The target was the Activator of Hsp90 ATPase homologue 1/2-like C-terminal domain-containing protein.

Target sequence: MKVYHFDCQDGGSWHIAEQSEDGHEYEFTGCFHEVALDKRIVQTFEFLAMPERGHVMLEKAEFVAIDEHTTEIRTHSTAMSQSDRDGMVASGIPSGWRQSVEALGKLLEPND

Starting minibinder: MSFYLLLKPSRLSPKTLILLAFFLITYAKIAPPIPPNDSLIEVLKEILKDEIDKIKEIRAFFKDDEDDDEDEEIASYN

Modelled complex:
């Protein structure tokens, strides 16, 4: 992972690169529209290897206190078009969510 | 599309929650072509630092359609 910049505040932006196992480098960028501590983050996501710019996802994550011991992170994603949404679903976003949660879950598990 | 994650018990700092949210919403879109790797795991450790011990359980859910009654649990860890 390379981080070109990461400015997580209202009006900031982010830009990273990930390297696939075949050695290709893929870049991703976005803007932070709202970073409200203990409330929510509103940001964008763009995969820069598309033939053209502008295929942007709008992302929101909200923090909800379910009770004094439980926090829920609720996320919502919106694509620029139905075609972009369909492409993201076909790429396997539910599987990507599962994989990301599994990575987090490994940090909670004791060694077996 | 909506995803949610329950953190139990959770007293994470506000900055840690923001960084974790960024990871979760961003890597859901990155992971299919580029699965999580060891360098990402090290970033997650840095984001959480000593706070990982504050989380005893996580549960994750997926909801694709807002008019149906199906919330599907996709992961649970303690």
């Amino acid at each position: 992972m390379k981080v070109y910049h990461f400015d997580c505040q209202d009006g900031g932006s982010w830009h990273i690169a990930e390297q696939s196992e075949d050695g290709h480098e893929y870049e991703f960028t976005g803007c932070f529209h709202e970073v409200a501590l203990d409330k929510r983050i509103v940001q964008t996501f763009e995969f820069l290897a598309m033939p053209e710019r502008g295929h942007v996802m709008l992302e929101k994550a909200e923090f909800v206190a379910i009770d004094e011991h439980t926090t829920e992170i609720r996320t919502h994603s919106t694509a620029m078009s139905q075609s972009d949404r369909d492409g993201m679903v076909a790429s396997g976003i539910p599987s990507g969510w599962r994989q990301s949660v599994e990575a987090l879950g490994k940090l909670l598990e004791p060694n077996d | 599309m909506s995803f949610y994650l329950l953190l139990k018990p959770s007293r994470l700092s506000p900055k840690t929650l923001i960084l974790l949210a960024f990871f979760l919403i961003t890597y859901a879109k990155i992971a299919p072509p580029i699965p999580p790797n060891d360098s990402l795991i090290e970033v997650l450790k840095e984001i959480l630092k000593d706070e990982i011990d504050k989380i005893k359980e996580i549960r994750a859910f997926f909801k694709d359609d807002e008019d149906d009654d199906e919330d599907e649990e996709i992961a649970s860890y303690n």

All structures and binding outcomes here were computed, not measured.

## Variant 1

Leu17Phe+Ile58Leu changed two binder residues: Leu17 in the first helix touched target Phe63, and Ile58 in the second strand touched target Leu104 and Leu108. Introducing the pair lowered predicted affinity, so the starting design remained the parent. Phe17 still met Phe63, but Leu58 lost steady contact and the pose shifted. Either new shape may have fitted poorly.

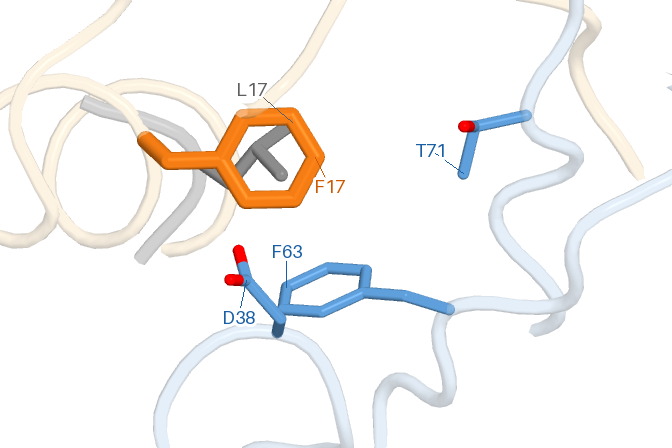
Leu17Phe near target Phe63 and Thr71, with the old side chain gray, the new one orange and target residues blue. Here and below, any dashes link polar atoms that lie close in one sampled model; the text counts only contacts that most of the models share.

## Variant 2

Lys8His+Ala28Lys+Asp64Asn replaced residues that, respectively, touched target Thr70, lay against Trp97 and formed a salt bridge with Arg85. The combination was predicted to weaken binding greatly. No reliable pose emerged, though crowding a lysine against Trp97 and removing the salt bridge were both plausible costs.

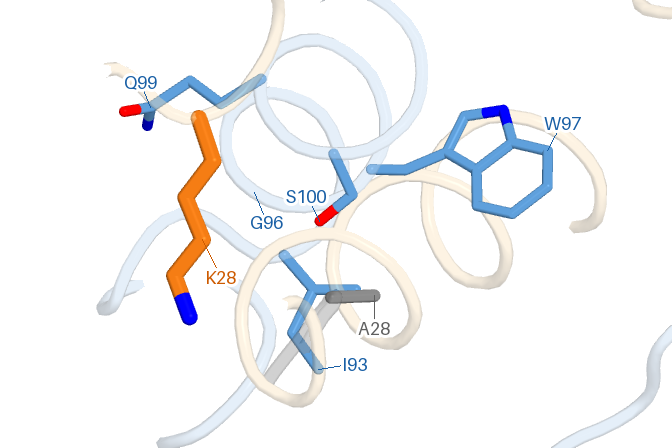
Ala28Lys, laid onto the parent's pose, near target Trp97 and Ser100.

## Variant 3

Ser10Ile+Ile18Val+Leu44Tyr altered a backbone partner of target His69, a helix residue against target Val35, Ile41 and Phe63, and a contact with target Ala103. It was a neutral change for predicted binding and was not kept. Val18 retained all three neighbors, and Tyr44 hydrogen-bonded to target Ser100, but Ile10 only grazed His69. Gains and losses may have canceled.

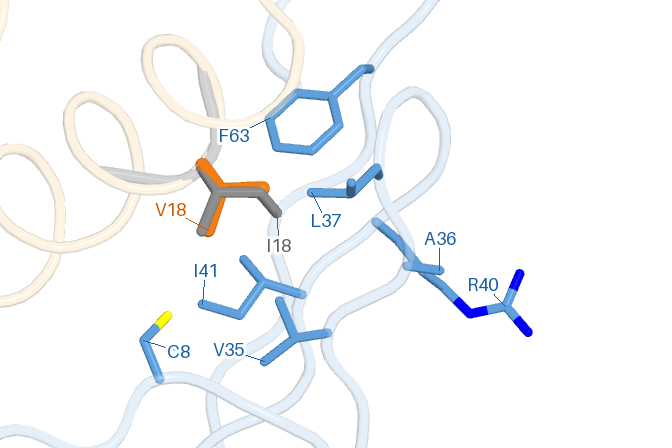
Ile18Val near target Val35, Ile41 and Phe63.

## Variant 4

Phe22Leu+Val43Ala shrank Phe22, which sat among target Phe6, Trp14, Phe32 and Gln43, and Val43, which touched target Met1. As a result, predicted affinity fell sharply. There was no trustworthy pose to inspect, but leucine may have underfilled that aromatic pocket.

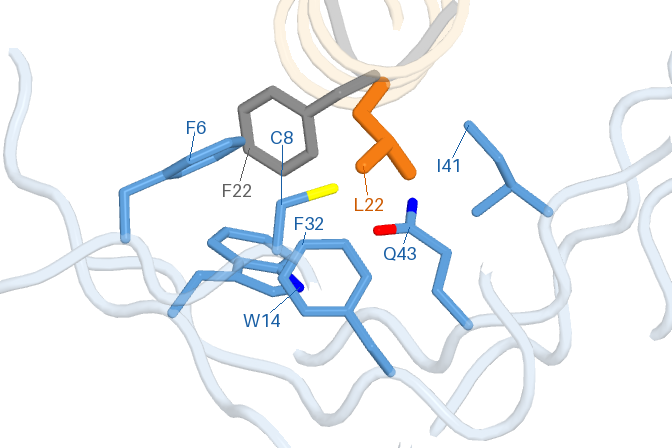
Phe22Leu among target Phe6, Trp14 and Phe32.

## Variant 5

Lys29Ile+Pro32Ile changed the end of the first helix. Lys29 had touched target Phe45, Met88 and Ile93, with a salt bridge to Glu59 and a hydrogen bond to Ser77; Pro32 had rested against target Ser91, Gly92 and Gly96. With both changes, the binder was expected to bind far more loosely. The pose was too uncertain to show why.

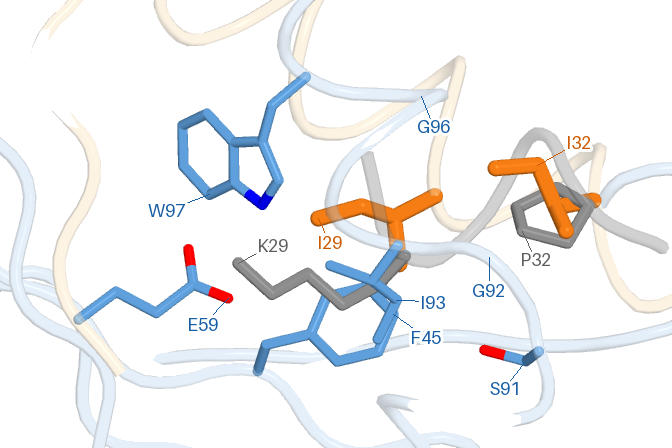
Lys29Ile+Pro32Ile near target Phe45, Glu59 and Gly92.

## Variant 6

Leu5Tyr+Ala28Tyr enlarged two binder residues that touched target Trp97, with Leu5 also meeting target Val101 and the Ile73 backbone. Honestly, the prediction looked like a big step backward. No dependable pose resulted, perhaps because two tyrosines could not fit around Trp97.

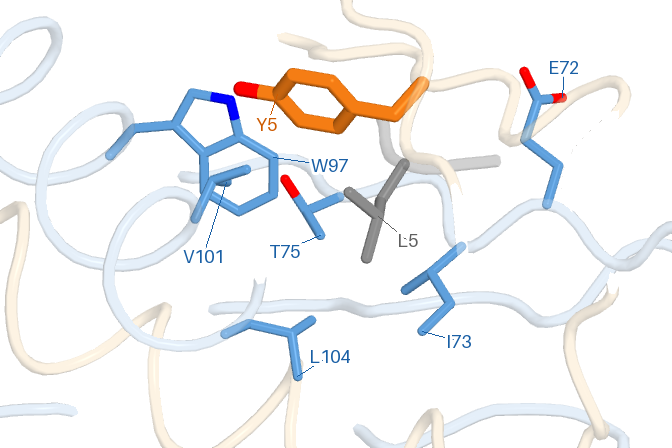
Leu5Tyr, laid onto the parent's pose, near target Ile73, Trp97 and Val101.

## Variant 7

Ile25Thr+Pro33Ile changed the first helix, where Ile25 touched target Gln43 and Thr75 and Pro33 had no lasting contact. The pair improved predicted binding and became the parent. Thr25 stayed against Thr75, while Ile33 reached target Tyr26, Phe28 and Phe47. Covering that aromatic patch with a hydrophobic side chain could explain the gain, as could a smaller, polar residue at 25; neither was tested alone.

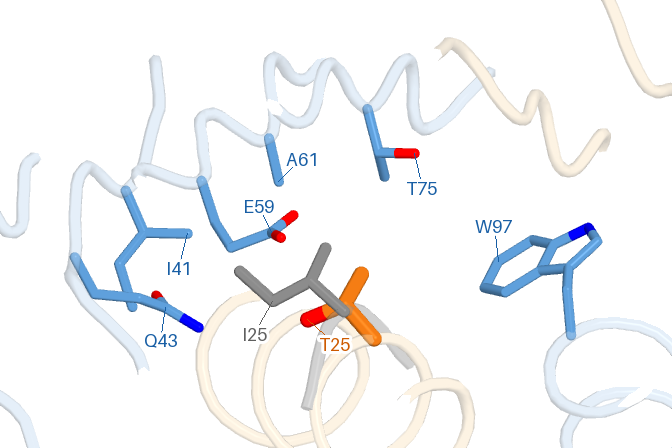
Ile25Thr near target Gln43, Glu59 and Thr75.

## Variant 8

Thr26Asn+Lys29Gly+Ile34Phe replaced a threonine against target Trp14 and Phe45, the lysine bridging to target Glu59, and a loop isoleucine against target Glu18 and Tyr26. Introducing these greatly lowered predicted affinity. Phe34 met target Ser20, Tyr26 and Phe28, but Asn26 lost Trp14, and Gly29 gave up the salt bridge and most of its packing. Glycine probably left a cavity and may have destabilized the helix.

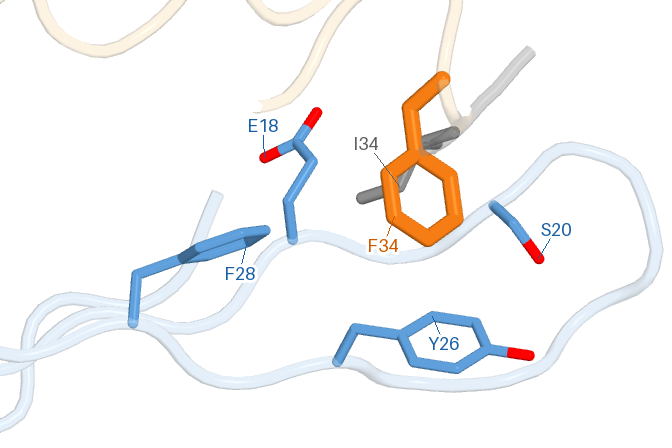
Ile34Phe near target Glu18, Ser20, Tyr26 and Phe28.

## Variant 9

Leu6Ile+Thr25Arg+Leu40Phe changed residues touching target Thr70 and Glu72, Thr75, and Ser100 and Ala103, respectively. The set was predicted to weaken binding. Arg25 gained a salt bridge to target Glu59 and a hydrogen bond to Gln43, and Phe40 kept its neighbors. However, Ile6 lost Thr70, and binder Ile30 lost target Phe45. Accommodating arginine may have cost more than its polar contacts returned.

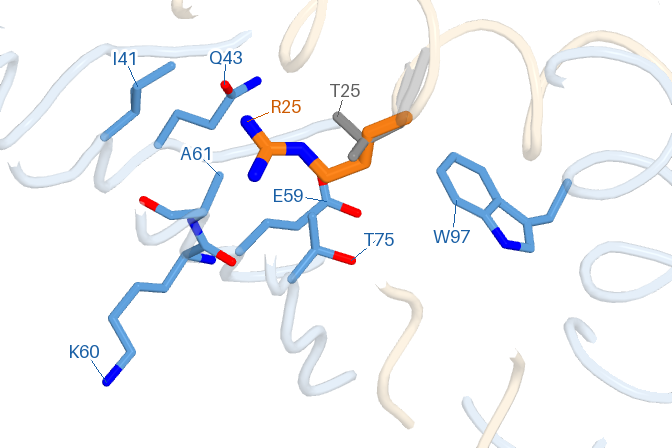
Thr25Arg near target Gln43, Glu59 and Lys60.

## Variant 10

Tyr4Asn+Phe22Val+Leu48Met replaced a strand tyrosine against target Glu72 and Arg74, the phenylalanine in the aromatic pocket, and a leucine skimming target Leu104 and Leu107. It was a major setback for predicted binding. Asn4 hydrogen-bonded to Glu72 and Met48 met Leu107, but Val22 no longer reached target Trp14 or Gln43. As with Phe22Leu, an underfilled pocket seemed likely.

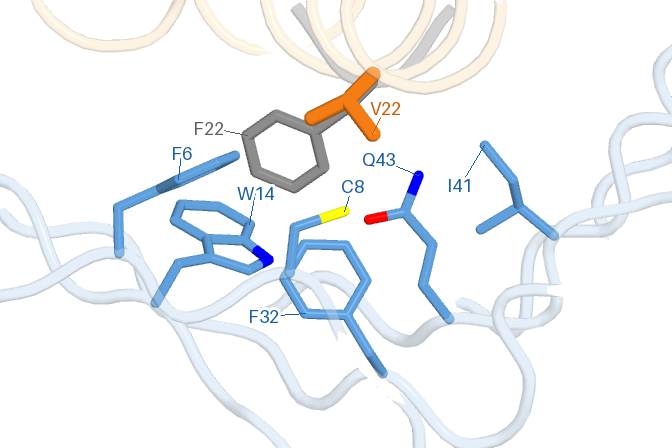
Phe22Val among target Phe6, Trp14, Phe32 and Gln43.

## Variant 11

Phe3Asp+Leu5Phe changed two first-strand residues whose backbones paired with target Thr75 and Ile73, and whose side chains together covered target Pro94, Trp97 and Val101. Predicted affinity decreased as a result. Both backbone pairings disappeared, Asp3 made only glancing contact, and Phe5 touched just Ile73. Aspartate's charge probably suited this hydrophobic surface poorly.

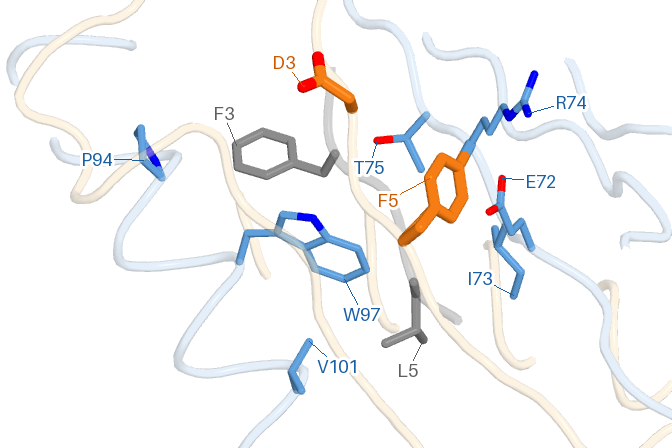
Phe3Asp+Leu5Phe near target Ile73, Thr75 and Trp97.

## Variant 12

Leu5Phe+Asn37Pro replaced the leucine against target Ile73, Trp97 and Val101, and a second-helix asparagine that brushed target Glu18. With these changes, the binder was predicted to bind more loosely. Phe5 kept leucine's contacts and Pro37 grazed target Gln99, so the local contacts explained little. Elsewhere, binder Ile33 lost target Tyr26, and binder Asp65 lost target His76.

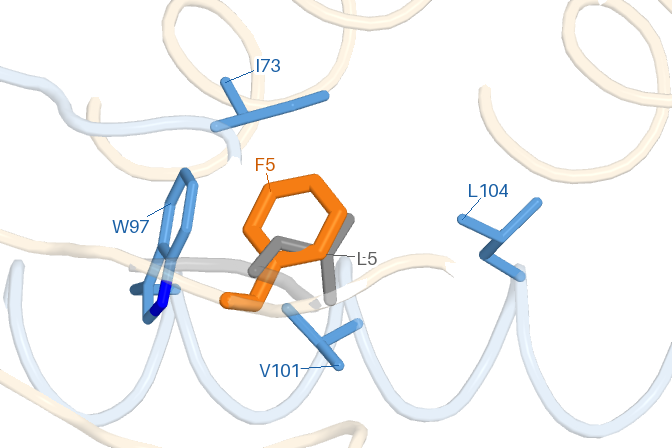
Leu5Phe near target Ile73, Trp97 and Val101.

## Variant 13

Pro9Ile+Lys29Phe+Asn37Pro changed a strand proline that hardly reached target His69, the lysine bridging to target Glu59, and the asparagine near target Glu18. The prediction looked like an improvement, and this variant became the parent.

Ile9 paired its backbone with target Thr71, and the strand slid by two residues, so binder Phe3, Leu5 and Leu7 now paired with target Ser77, Thr75 and Ile73. Phe29 lacked the salt bridge but kept contact with target Phe45, Met57, Glu59 and Ile93. Proline has no backbone NH to donate, so replacing it may have favored the new pairing, while phenylalanine plausibly suited its largely hydrophobic surroundings. No single change could be credited.

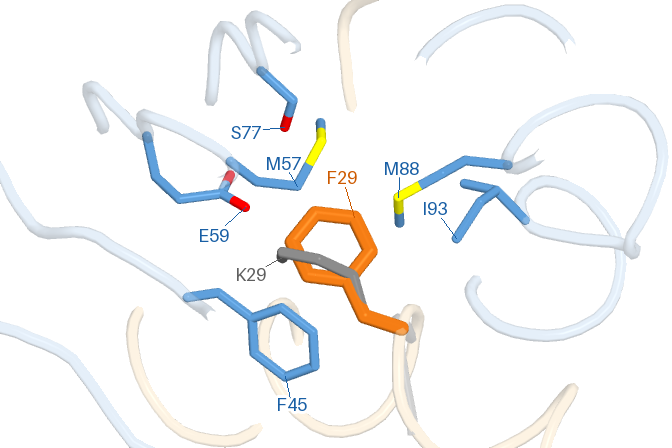
Lys29Phe near target Phe45, Met57, Glu59 and Ile93.

## Variant 14

Leu5Phe+Lys8Glu changed the shifted strand, where Leu5 touched target Trp97 and Lys8 touched target Ile66 and Glu72. Introducing them lowered predicted affinity. Phe5 added contacts with target Ile93 and Pro94, but Glu8 placed a negative charge beside Glu72. Repulsion may have contributed, along with binder Ser2 losing its packing against target His76 and Thr78.

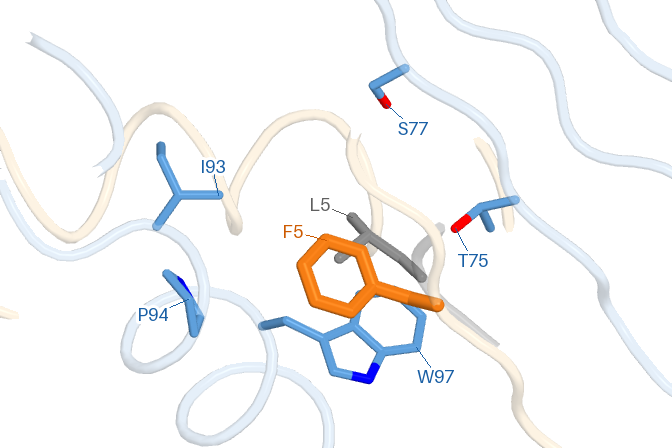
Leu5Phe near target Thr75, Ile93, Pro94 and Trp97.

## Variant 15

Met1Asn+Pro32Ile replaced the terminal methionine, which touched target Ser81 and Gln82 and paired with the Ala79 backbone, and the proline against target Gly92 and Ile93. Binding was predicted to stay about the same, and the parent was retained. Asn1 kept the pairing and reached target Arg85, while Ile32 still touched Ile93, suggesting that neither original side chain was essential here.

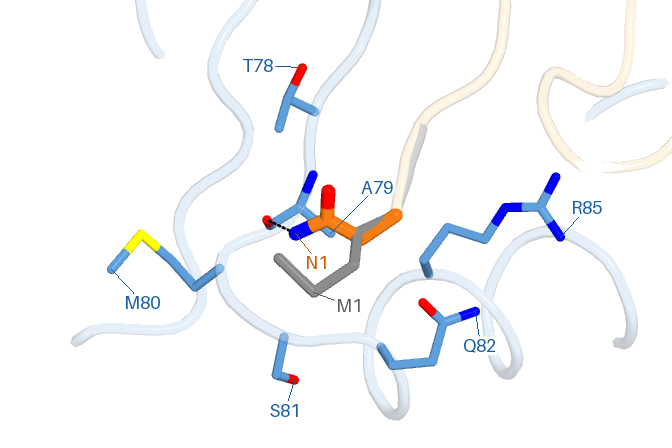
Met1Asn near target Ala79, Gln82 and Arg85.

## Variant 16

Leu5Phe+Lys8Glu+Leu17Val repeated the strand changes beside target Trp97 and Glu72 and shortened Leu17, which touched target Phe63 and Thr71. It was a severe setback for predicted binding. The pose shifted, with the strand slipping back toward its original pairing, and Val17 touched only Phe63. Since variant 14 suffered less, valine apparently added to the damage, perhaps by supporting the strand less well.

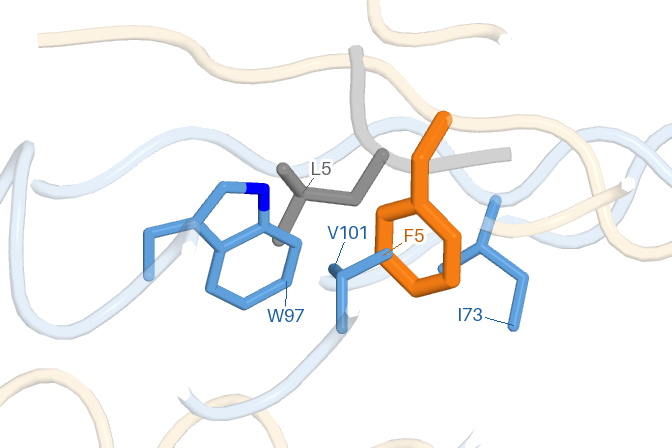
Leu5Phe, with the parent laid onto the new pose, near target Ile73, Trp97 and Val101.

## Variant 17

Leu17Arg+Phe61Ile+Glu66Asn replaced the leucine against target Phe63, a phenylalanine whose backbone hydrogen-bonded to target Trp97, and a loop glutamate bonded to target Gln82 and Arg85. Predicted affinity dropped steeply as a result. Arg17 gained a salt bridge to target Asp38, but Ile61 and Asn66 made no steady contact, and binder Met1 lost its pairing with target Ala79. Those losses probably outweighed the new bridge.

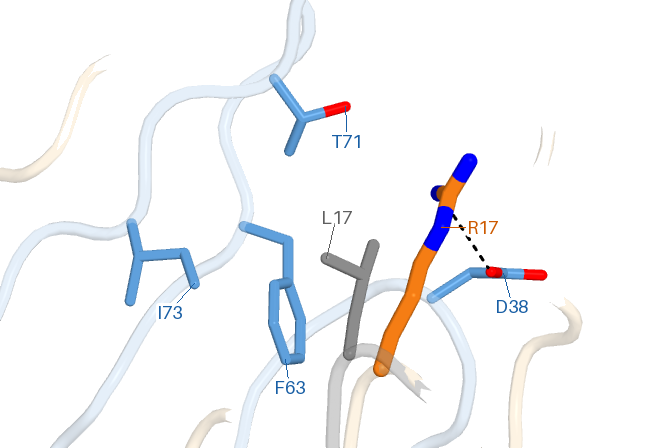
Leu17Arg near target Asp38, Phe63 and Thr71.

## The final design

The best design was variant 13, carrying Pro9Ile+Ile25Thr+Lys29Phe+Pro33Ile+Asn37Pro. It was predicted to bind far better than the start, with a confidently modeled interface.

Final sequence: MSFYLLLKISRLSPKTLILLAFFLTTYAFIAPIIPPPDSLIEVLKEILKDEIDKIKEIRAFFKDDEDDDEDEEIASYN

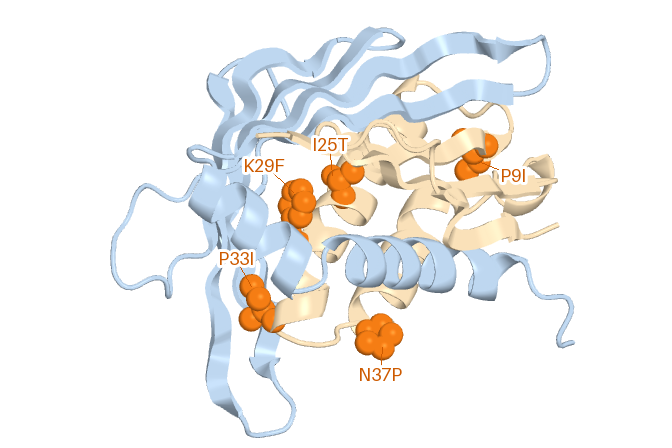
The final complex, with the target pale blue, the binder pale orange and side chains that differ from the start as orange spheres.

## What this target wants

The predictions favored a binder strand paired along target residues 69 to 79, with hydrophobic side chains at binder positions 3, 5 and 7 and an available backbone NH at 9. On the first helix, they favored leucine at 17 against target Phe63, phenylalanine at 22 beside target Trp14, and compact residues at 25 and 28. Phenylalanine at 29 and isoleucine at 33 covered target Phe45, Phe28 and Phe47. Farther along, binder Ile58 met target Leu104 and Leu108, and acidic residues at 64 and 66 complemented target Arg85.

The predictions disfavored variants that shrank binder residue 22, enlarged 28, or placed an aromatic ring at 5, an acid at 3 or 8, or glycine or isoleucine at 29. New salt bridges from arginine at 17 or 25 did not rescue variants that lost contacts elsewhere. Because every variant combined changes, these preferences for individual positions remain inferences.